User: The target is a thioesterase from Bradyrhizobium: MPTLELSTAWLDFNGHLTERRFLQLCGSGTEYLLSHLGIGNEYRGRGSFYTLETHLSHLGELHAGDRVVVTTQVLSADEKRLHLFHVIRREFAEKPAATGEQMLIHVDAPTGRSAPVQGMVRERIQELAELHAHLPLPMQAGAGIRMRLSRTPTSATTREQVSR

The starting nanobody, numbered sequentially like the target, is: QVQLVESGGGLVQAGGSLRLSCTASGRSISLFSVAWFRQAPGKERDRVSAIDGTGSTTWYHDSVKGRFTISRDNAKNTVYLQMNSLKPEDTAVYYCAALPEVGLGTEGEYSYWGQGTQVTVSS

Computed backbone of the complex, before any changes:
């Protein structure tokens, strides 16, 4: 992904990047990675990736005029699932400003059901996942929002979206 | 594991041109974003250009924009840096570096490095 400059339209009244815009940056990282792997317009008739789960961390402030770099790492993958980790940094900064962890699932276009990724794209995903396994694990990786409903039935809860 | 070997460095007069090559072995270079770095004596190593795995995204340091062009030929497992209108301040050891495809990343994220090739631009 190229470096992106943030506009004032992307910030809330406290001067922080809104959740919607953060998700948009993560989505841009996902789209970039999938396109690199061969999931683009020609693949669209075969299937698409859908997001099952997202975990966001806001670690530092971003302001209008900041230039940001988004990186997207594959934490794991199987025949139909893709576990991604996005890091948003100001250009040249060491520390992340934000992170997004996502689980995606491949859905077959003709049937509308989850199914293995087709063709050479499946092999390319596995190759990239192998290379990414040698990268440092982000400190926030694997931290998810989970509540056991039997323990806090009346508390504010984050519902887990489950899909096959 | 990917191994990177630079070539094409040398001595050139100011205003001249050189083309650097970075050839990968062990893995397809298409799985990587690739960058050229340079380090002059007594200076920090700086990224001068980068290209993503498909070649669709490139980046140039302001000091080289319009003079340097990064490109890739994945069939030859090679990334190039075409350096035109060379100046004495371009004199440095040039390094090819690779990052498993996450995007272009930041300078500190590049994890595979070549040995470097000397470029010397004389007046």
């Amino acid at each position: 992904m190229p470096t992106l400059e943030l506009s004032t339209a992307w910030l809330d009244f406290n001067g922080h990047l809104t959740e919607r815009r953060f998700l948009q940056l993560c989505g841009s990282g996902t789209e970039y990675l999938l396109s690199h792997l061969g999931i683009g317009n020609e693949y669209r008739g075969r299937g698409s990736f859908y997001t099952l789960e997202t975990h966001l961390s806001h670690l530092g402030e971003l302001h209008a005029g900041d230039r940001v770099v988004v990186t997207t790492q594959v934490l794991s993958a199987d025949e139909k699932r893709l576990h991604l980790f996005h890091v948003i940094r100001r250009e040249f900064a060491e520390k992340p400003a934000a992170t997004g962890e996502q689980m995606l699932i491949h859905v077959d276009a003709p049937t509308g059901r989850s199914a293995p990724v087709q063709g050479m794209v499946r092999e390319r995903i596995q190759e990239l996942a192998e290379l990414h396994a040698h990268l440092p694990l982000p400190m926030q990786a694997g931290a998810g929002i989970r509540m056991r409903l039997s323990r806090t039935p009346t508390s504010a809860t984050t519902r887990e979206q489950v899909s096959r | 594991q990917v191994q990177l070997v630079e070539s094409g460095g040398g001595l050139v007069q100011a205003g001249g041109s050189l083309r650097l090559s970075c050839t990968a072995s062990g893995r397809s270079i298409s799985l990587f974003s690739v960058a050229w770095f340079r380090q002059a004596p007594g200076k920090e190593r700086d990224r001068v250009s980068a290209i993503d795995g498909t070649g669709s995204t490139t980046w140039y340091h302001d000091s080289v924009k319009g003079r340097f062009t990064i490109s890739r030929d994945n069939a030859k497992n090679t990334v190039y840096l075409q350096m035109n209108s060379l100046k004495p301040e371009d004199t440095a050891v040039y390094y090819c570096a690779a990052l498993p495809e996450v995007g272009l990343g930041t300078e500190g994220e590049y994890s595979y490095w070549g040995q470097g090739t000397q470029v010397t631009v004389s007046s």

Expert: All structures and binding outcomes here are predictions from a modelled interface, not measurements.

User: What does R to Q at position 27 do?

Expert: In CDR1, R27 forms a salt bridge with target E130 and rests against L131. The variant scores below the starting design. It has no reliable pose, perhaps because glutamine lacks arginine's charge and reach.

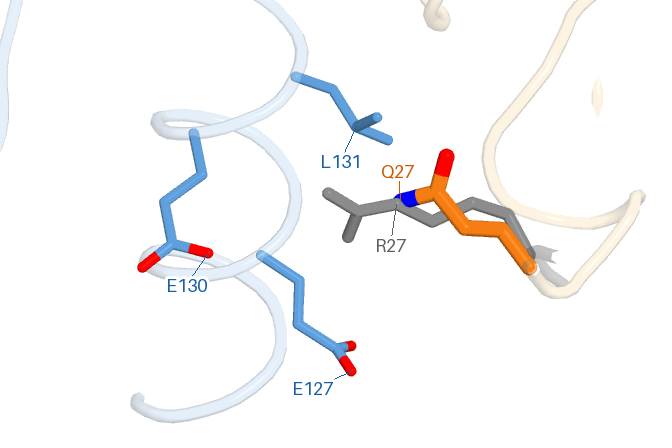
R to Q at position 27 near target E127, E130 and L131, with the old side chain gray, the new orange and the target blue. Only one of the repeated predictions is pictured each time, with dashes for its possible hydrogen bonds; only those that persist from model to model count as bonds in the text.

User: And D to V at position 52?

Expert: D52, in CDR2, lies against target Y32 and hydrogen-bonds to it. The replacement is expected to help, and this becomes the working design. Valine keeps the packing, while binder G53 gains a backbone hydrogen bond to Y32 and T54 settles against it. A nonpolar neighbor probably suits the aromatic ring better than a charge.

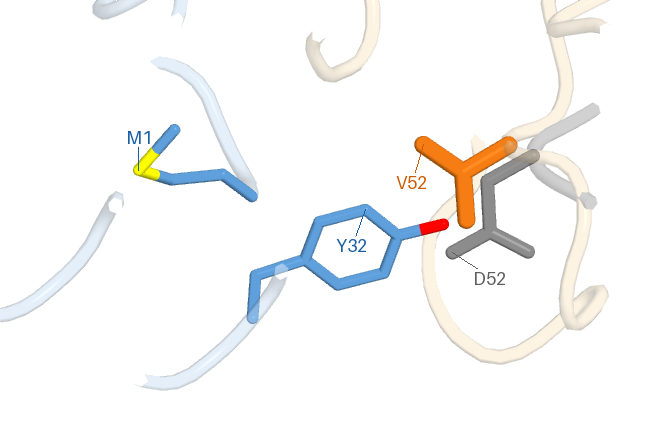
D to V at position 52, with target M1 and Y32.

User: What about L to E at position 31?

Expert: L31, in CDR1, contacts target E127 and L131. The variant is expected to be a much weaker binder. Its placement is uncertain, but glutamate would plausibly repel E127 and pack poorly against leucine.

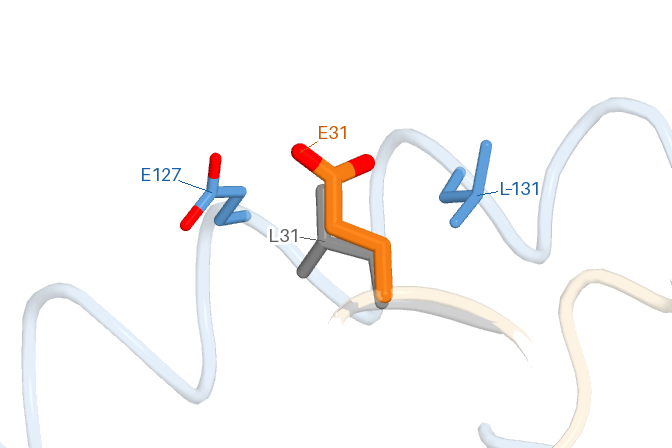
L to E at position 31, overlaid on the earlier pose, with target E127 and L131.

User: Suppose W to F at position 59 comes with G to Y at position 103?

Expert: W59, in CDR2, hydrogen-bonds to target E91 and packs against E91 and F92; G103, in CDR3, grazes target Y32. The pair is far inferior by the score. No dependable pose emerges. Phenylalanine cannot donate that hydrogen bond and tyrosine may crowd the loop, so either could be responsible.

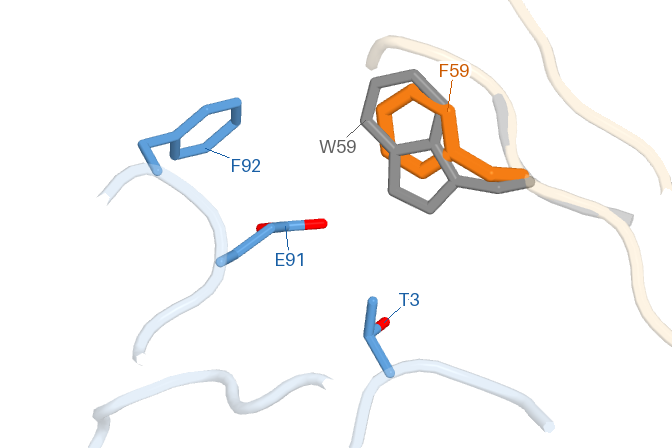
W to F at position 59, overlaid on the earlier pose, with target T3, E91 and F92.

User: How about R to D at position 27 with P to K at position 100?

Expert: In the working design, R27 only brushes target E127 and L131, while P100, in CDR3, sits against target L131 and L135. Together the replacements are expected to hurt badly. The pose is unresolved; an acid near glutamates and a charge against leucines are both plausible causes.

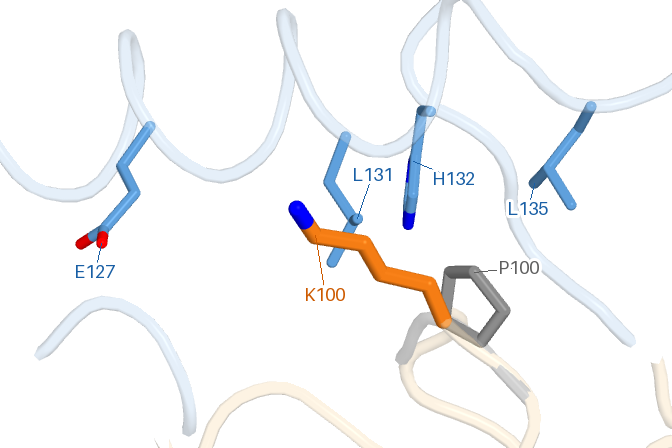
P to K at position 100, overlaid on the earlier pose, with target E127, L131, H132 and L135.

User: And R to F at position 27 with E to V at position 107?

Expert: R27 has those same light contacts, and E107, in CDR3, has no lasting hold on the target. This variant scores far below the working design. It cannot be placed reliably. Losing a positive charge near the target's acidic helix may matter, though the two effects cannot be separated.

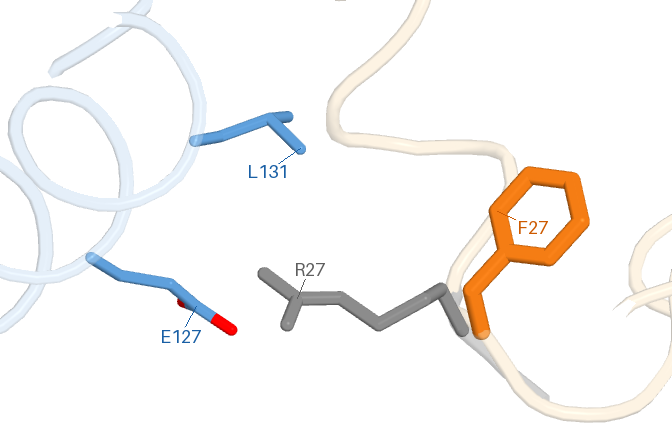
R to F at position 27, overlaid on the earlier pose, with target E127 and L131.

User: What happens with F to L at position 32?

Expert: The binder's F32, in CDR1, leans on target L131. A much weaker binder is expected. No convincing pose remains, which suggests that the ring's size or shape matters beyond its hydrophobicity.

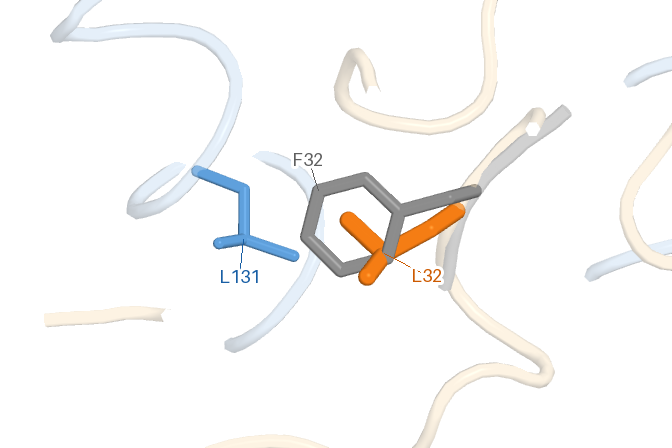
F to L at position 32, with target L131.

User: And F to V at position 32 with E to V at position 107?

Expert: Again, F32 meets target L131 and E107 has no consistent partner. By the score, this variant is greatly inferior. Its pose is uncertain too. Losing the ring could explain that, but the contribution of position 107 is unknown.

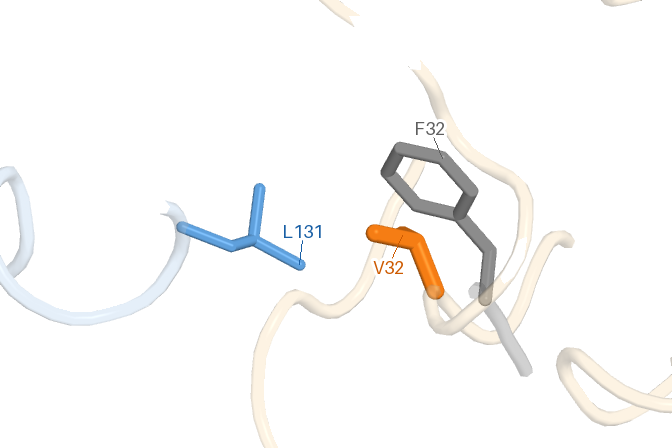
F to V at position 32, with target L131.

User: What does V to A at position 52 do?

Expert: V52 packs against target Y32. The replacement is expected to hurt considerably. Alanine hardly reaches Y32, and binder G53 loses its backbone hydrogen bond there. The position seems to need nonpolar bulk, beyond simply being uncharged.

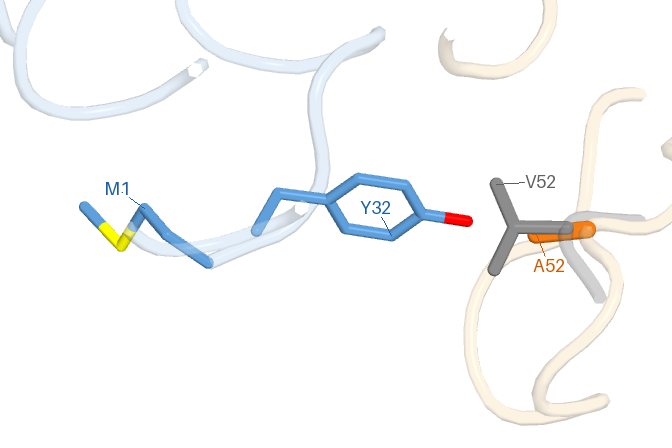
V to A at position 52, with target M1 and Y32.

User: How does E to N at position 101 fare?

Expert: E101, in CDR3, hydrogen-bonds to target Y32, packs against Y32 and H36, and has a backbone hydrogen bond with H132. The variant scores below the working design. Asparagine keeps most of this, trading packing on H36 for a hydrogen bond, so the contacts do not clearly explain the drop.

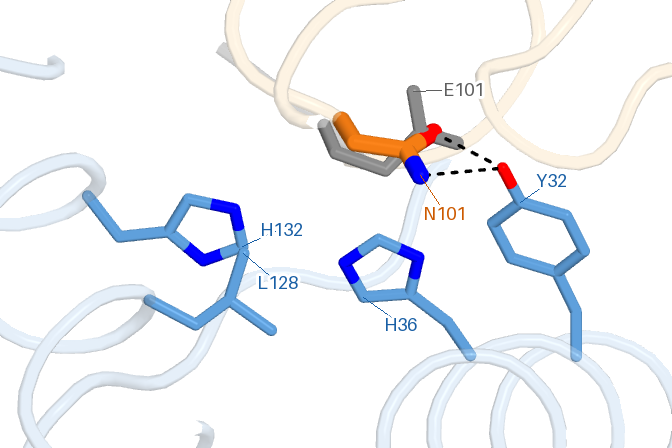
E to N at position 101, with target Y32, H36, L128 and H132.

User: And E to Q at position 109?

Expert: E109, in CDR3, forms a salt bridge with target R89. The variant is superior by the score and becomes the working design. Glutamine hydrogen-bonds to both T71 and R89 and packs against R89, probably helped by an amide's ability to donate as well as accept. Elsewhere, binder E101 leaves target Y32 and H36. Binder V102 now packs against Y32, T54 hydrogen-bonds to it, and P100 gains a backbone hydrogen bond with target H132.

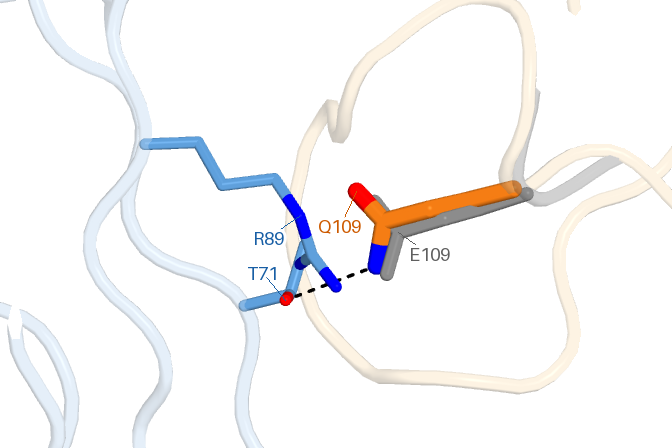
E to Q at position 109, with target T71 and R89.

User: What about V to I at position 34 with L to M at position 104?

Expert: V34, in CDR1, makes no sustained target contact, and L104, in CDR3, touches target P2. The variant is expected to be a stronger binder, so both replacements join the working design. I34 stays off the interface, while M104 packs against target P2, T3 and V69 and forms a backbone-to-backbone hydrogen bond with V70. Binder T54 adds a backbone hydrogen bond to target Y32. Methionine's flexible reach may help, but neither replacement is tested alone.

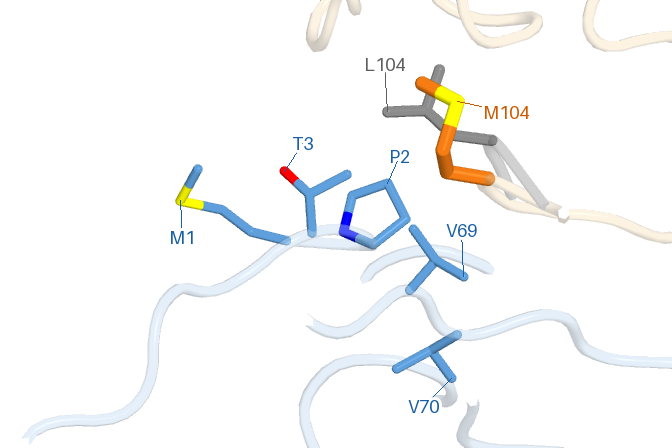
L to M at position 104, with target M1, P2, T3, V69 and V70.

User: And T to V at position 57 with G to W at position 105?

Expert: T57, in CDR2, rests on target P2; G105, in CDR3, skims target V69 and T71. This pair scores well below the working design. V57 still meets P2, but W105 finds no steady partner. Binder S30 and E101 regain contacts with target H36 and Y32, respectively, while W59 loses its bond to target E91 and its packing on F92, and P100 its bond to H132. Tryptophan may displace the loop, though valine could contribute.

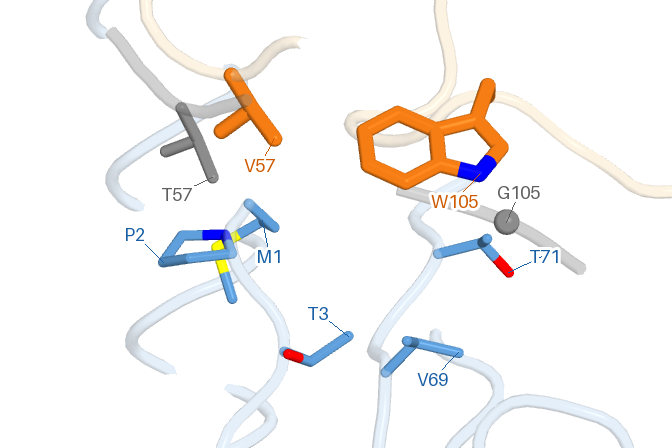
T to V at position 57 and G to W at position 105, with target M1, P2, T3, V69 and T71.

User: What does S to L at position 30 do?

Expert: S30, in CDR1, now hydrogen-bonds to target R124. The replacement is expected to hurt substantially. Leucine cannot make that bond and only grazes target H36. Binder T54 also loses its packing and backbone bond with target Y32, and W59 its bond to E91, suggesting that the added bulk shifts the binder.

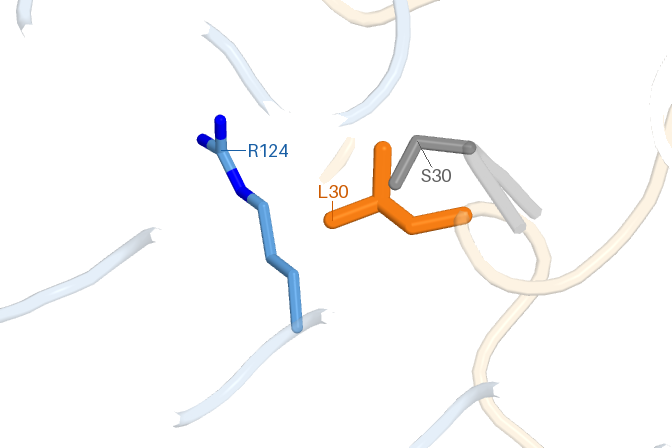
S to L at position 30, with target R124.

User: How about E to D at position 101?

Expert: E101 now lies against target T71 and L135. The variant is far inferior by the score. It yields no trustworthy pose. Aspartate keeps the charge but, like asparagine, is shorter, so length probably matters.

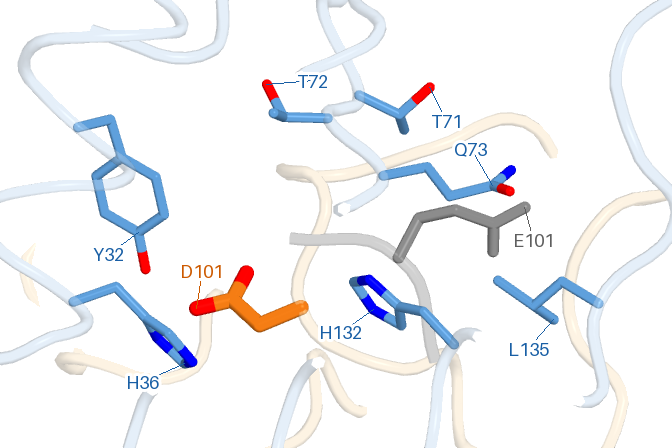
E to D at position 101, overlaid on the earlier pose, with target Y32, H36, T71, T72, Q73, H132 and L135.

User: And L to S at position 31 with G to F at position 53?

Expert: L31 packs against target E127, and G53, in CDR2, has its backbone hydrogen bond with target Y32. The variant is expected to be a far weaker binder. With the pose undetermined, lost packing at 31 and crowding at 53 both remain possible reasons.

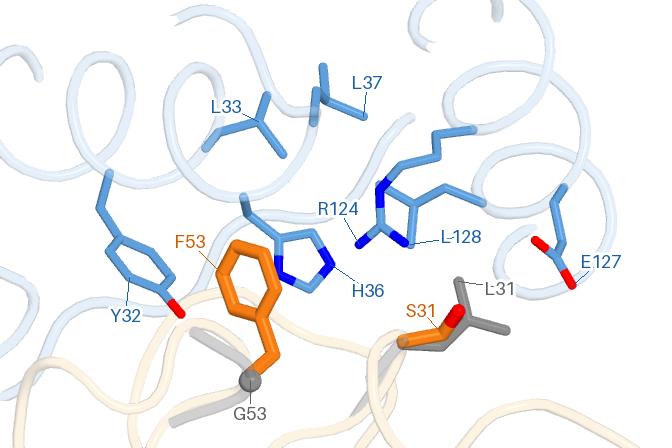
G to F at position 53 and L to S at position 31, overlaid on the earlier pose, with target Y32, L33, H36, L37, R124, E127 and L128.

User: Which design is best overall, and what does this target want?

Expert: The working design, carrying V52, Q109, I34 and M104, scores far above the start and has a confidently predicted interface: QVQLVESGGGLVQAGGSLRLSCTASGRSISLFSIAWFRQAPGKERDRVSAIVGTGSTTWYHDSVKGRFTISRDNAKNTVYLQMNSLKPEDTAVYYCAALPEVGMGTEGQYSYWGQGTQVTVSS

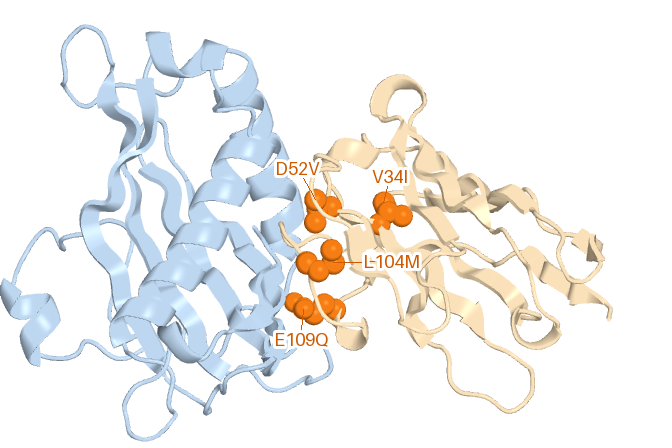
The final complex, with the target pale blue, the binder pale orange and the side chains that differ from the start as orange spheres.

Along the target helix spanning R124 to L135, the predictions favor positively charged R27 near E130, small polar S30 at R124, and nonpolar packing from L31, aromatic F32 and P100. Around target Y32, they favor valine's bulk at binder position 52, with G53 and T54 making backbone bonds and V102 packing nearby.

At the target's strands, the favored design has binder V102 and flexible M104 pairing backbones with T72 and V70, full-length E101 against T71, and a neutral amide at 109 bridging T71 and R89. Binder W59 holds target E91 and F92.

The predictions argue against removing the arginine at binder position 27, adding bulk at 30, placing an acid at 31, or shrinking 32, 52 or 101. Large aromatics in place of glycines 53, 103 and 105 also look unfavorable, although each appears only alongside another replacement.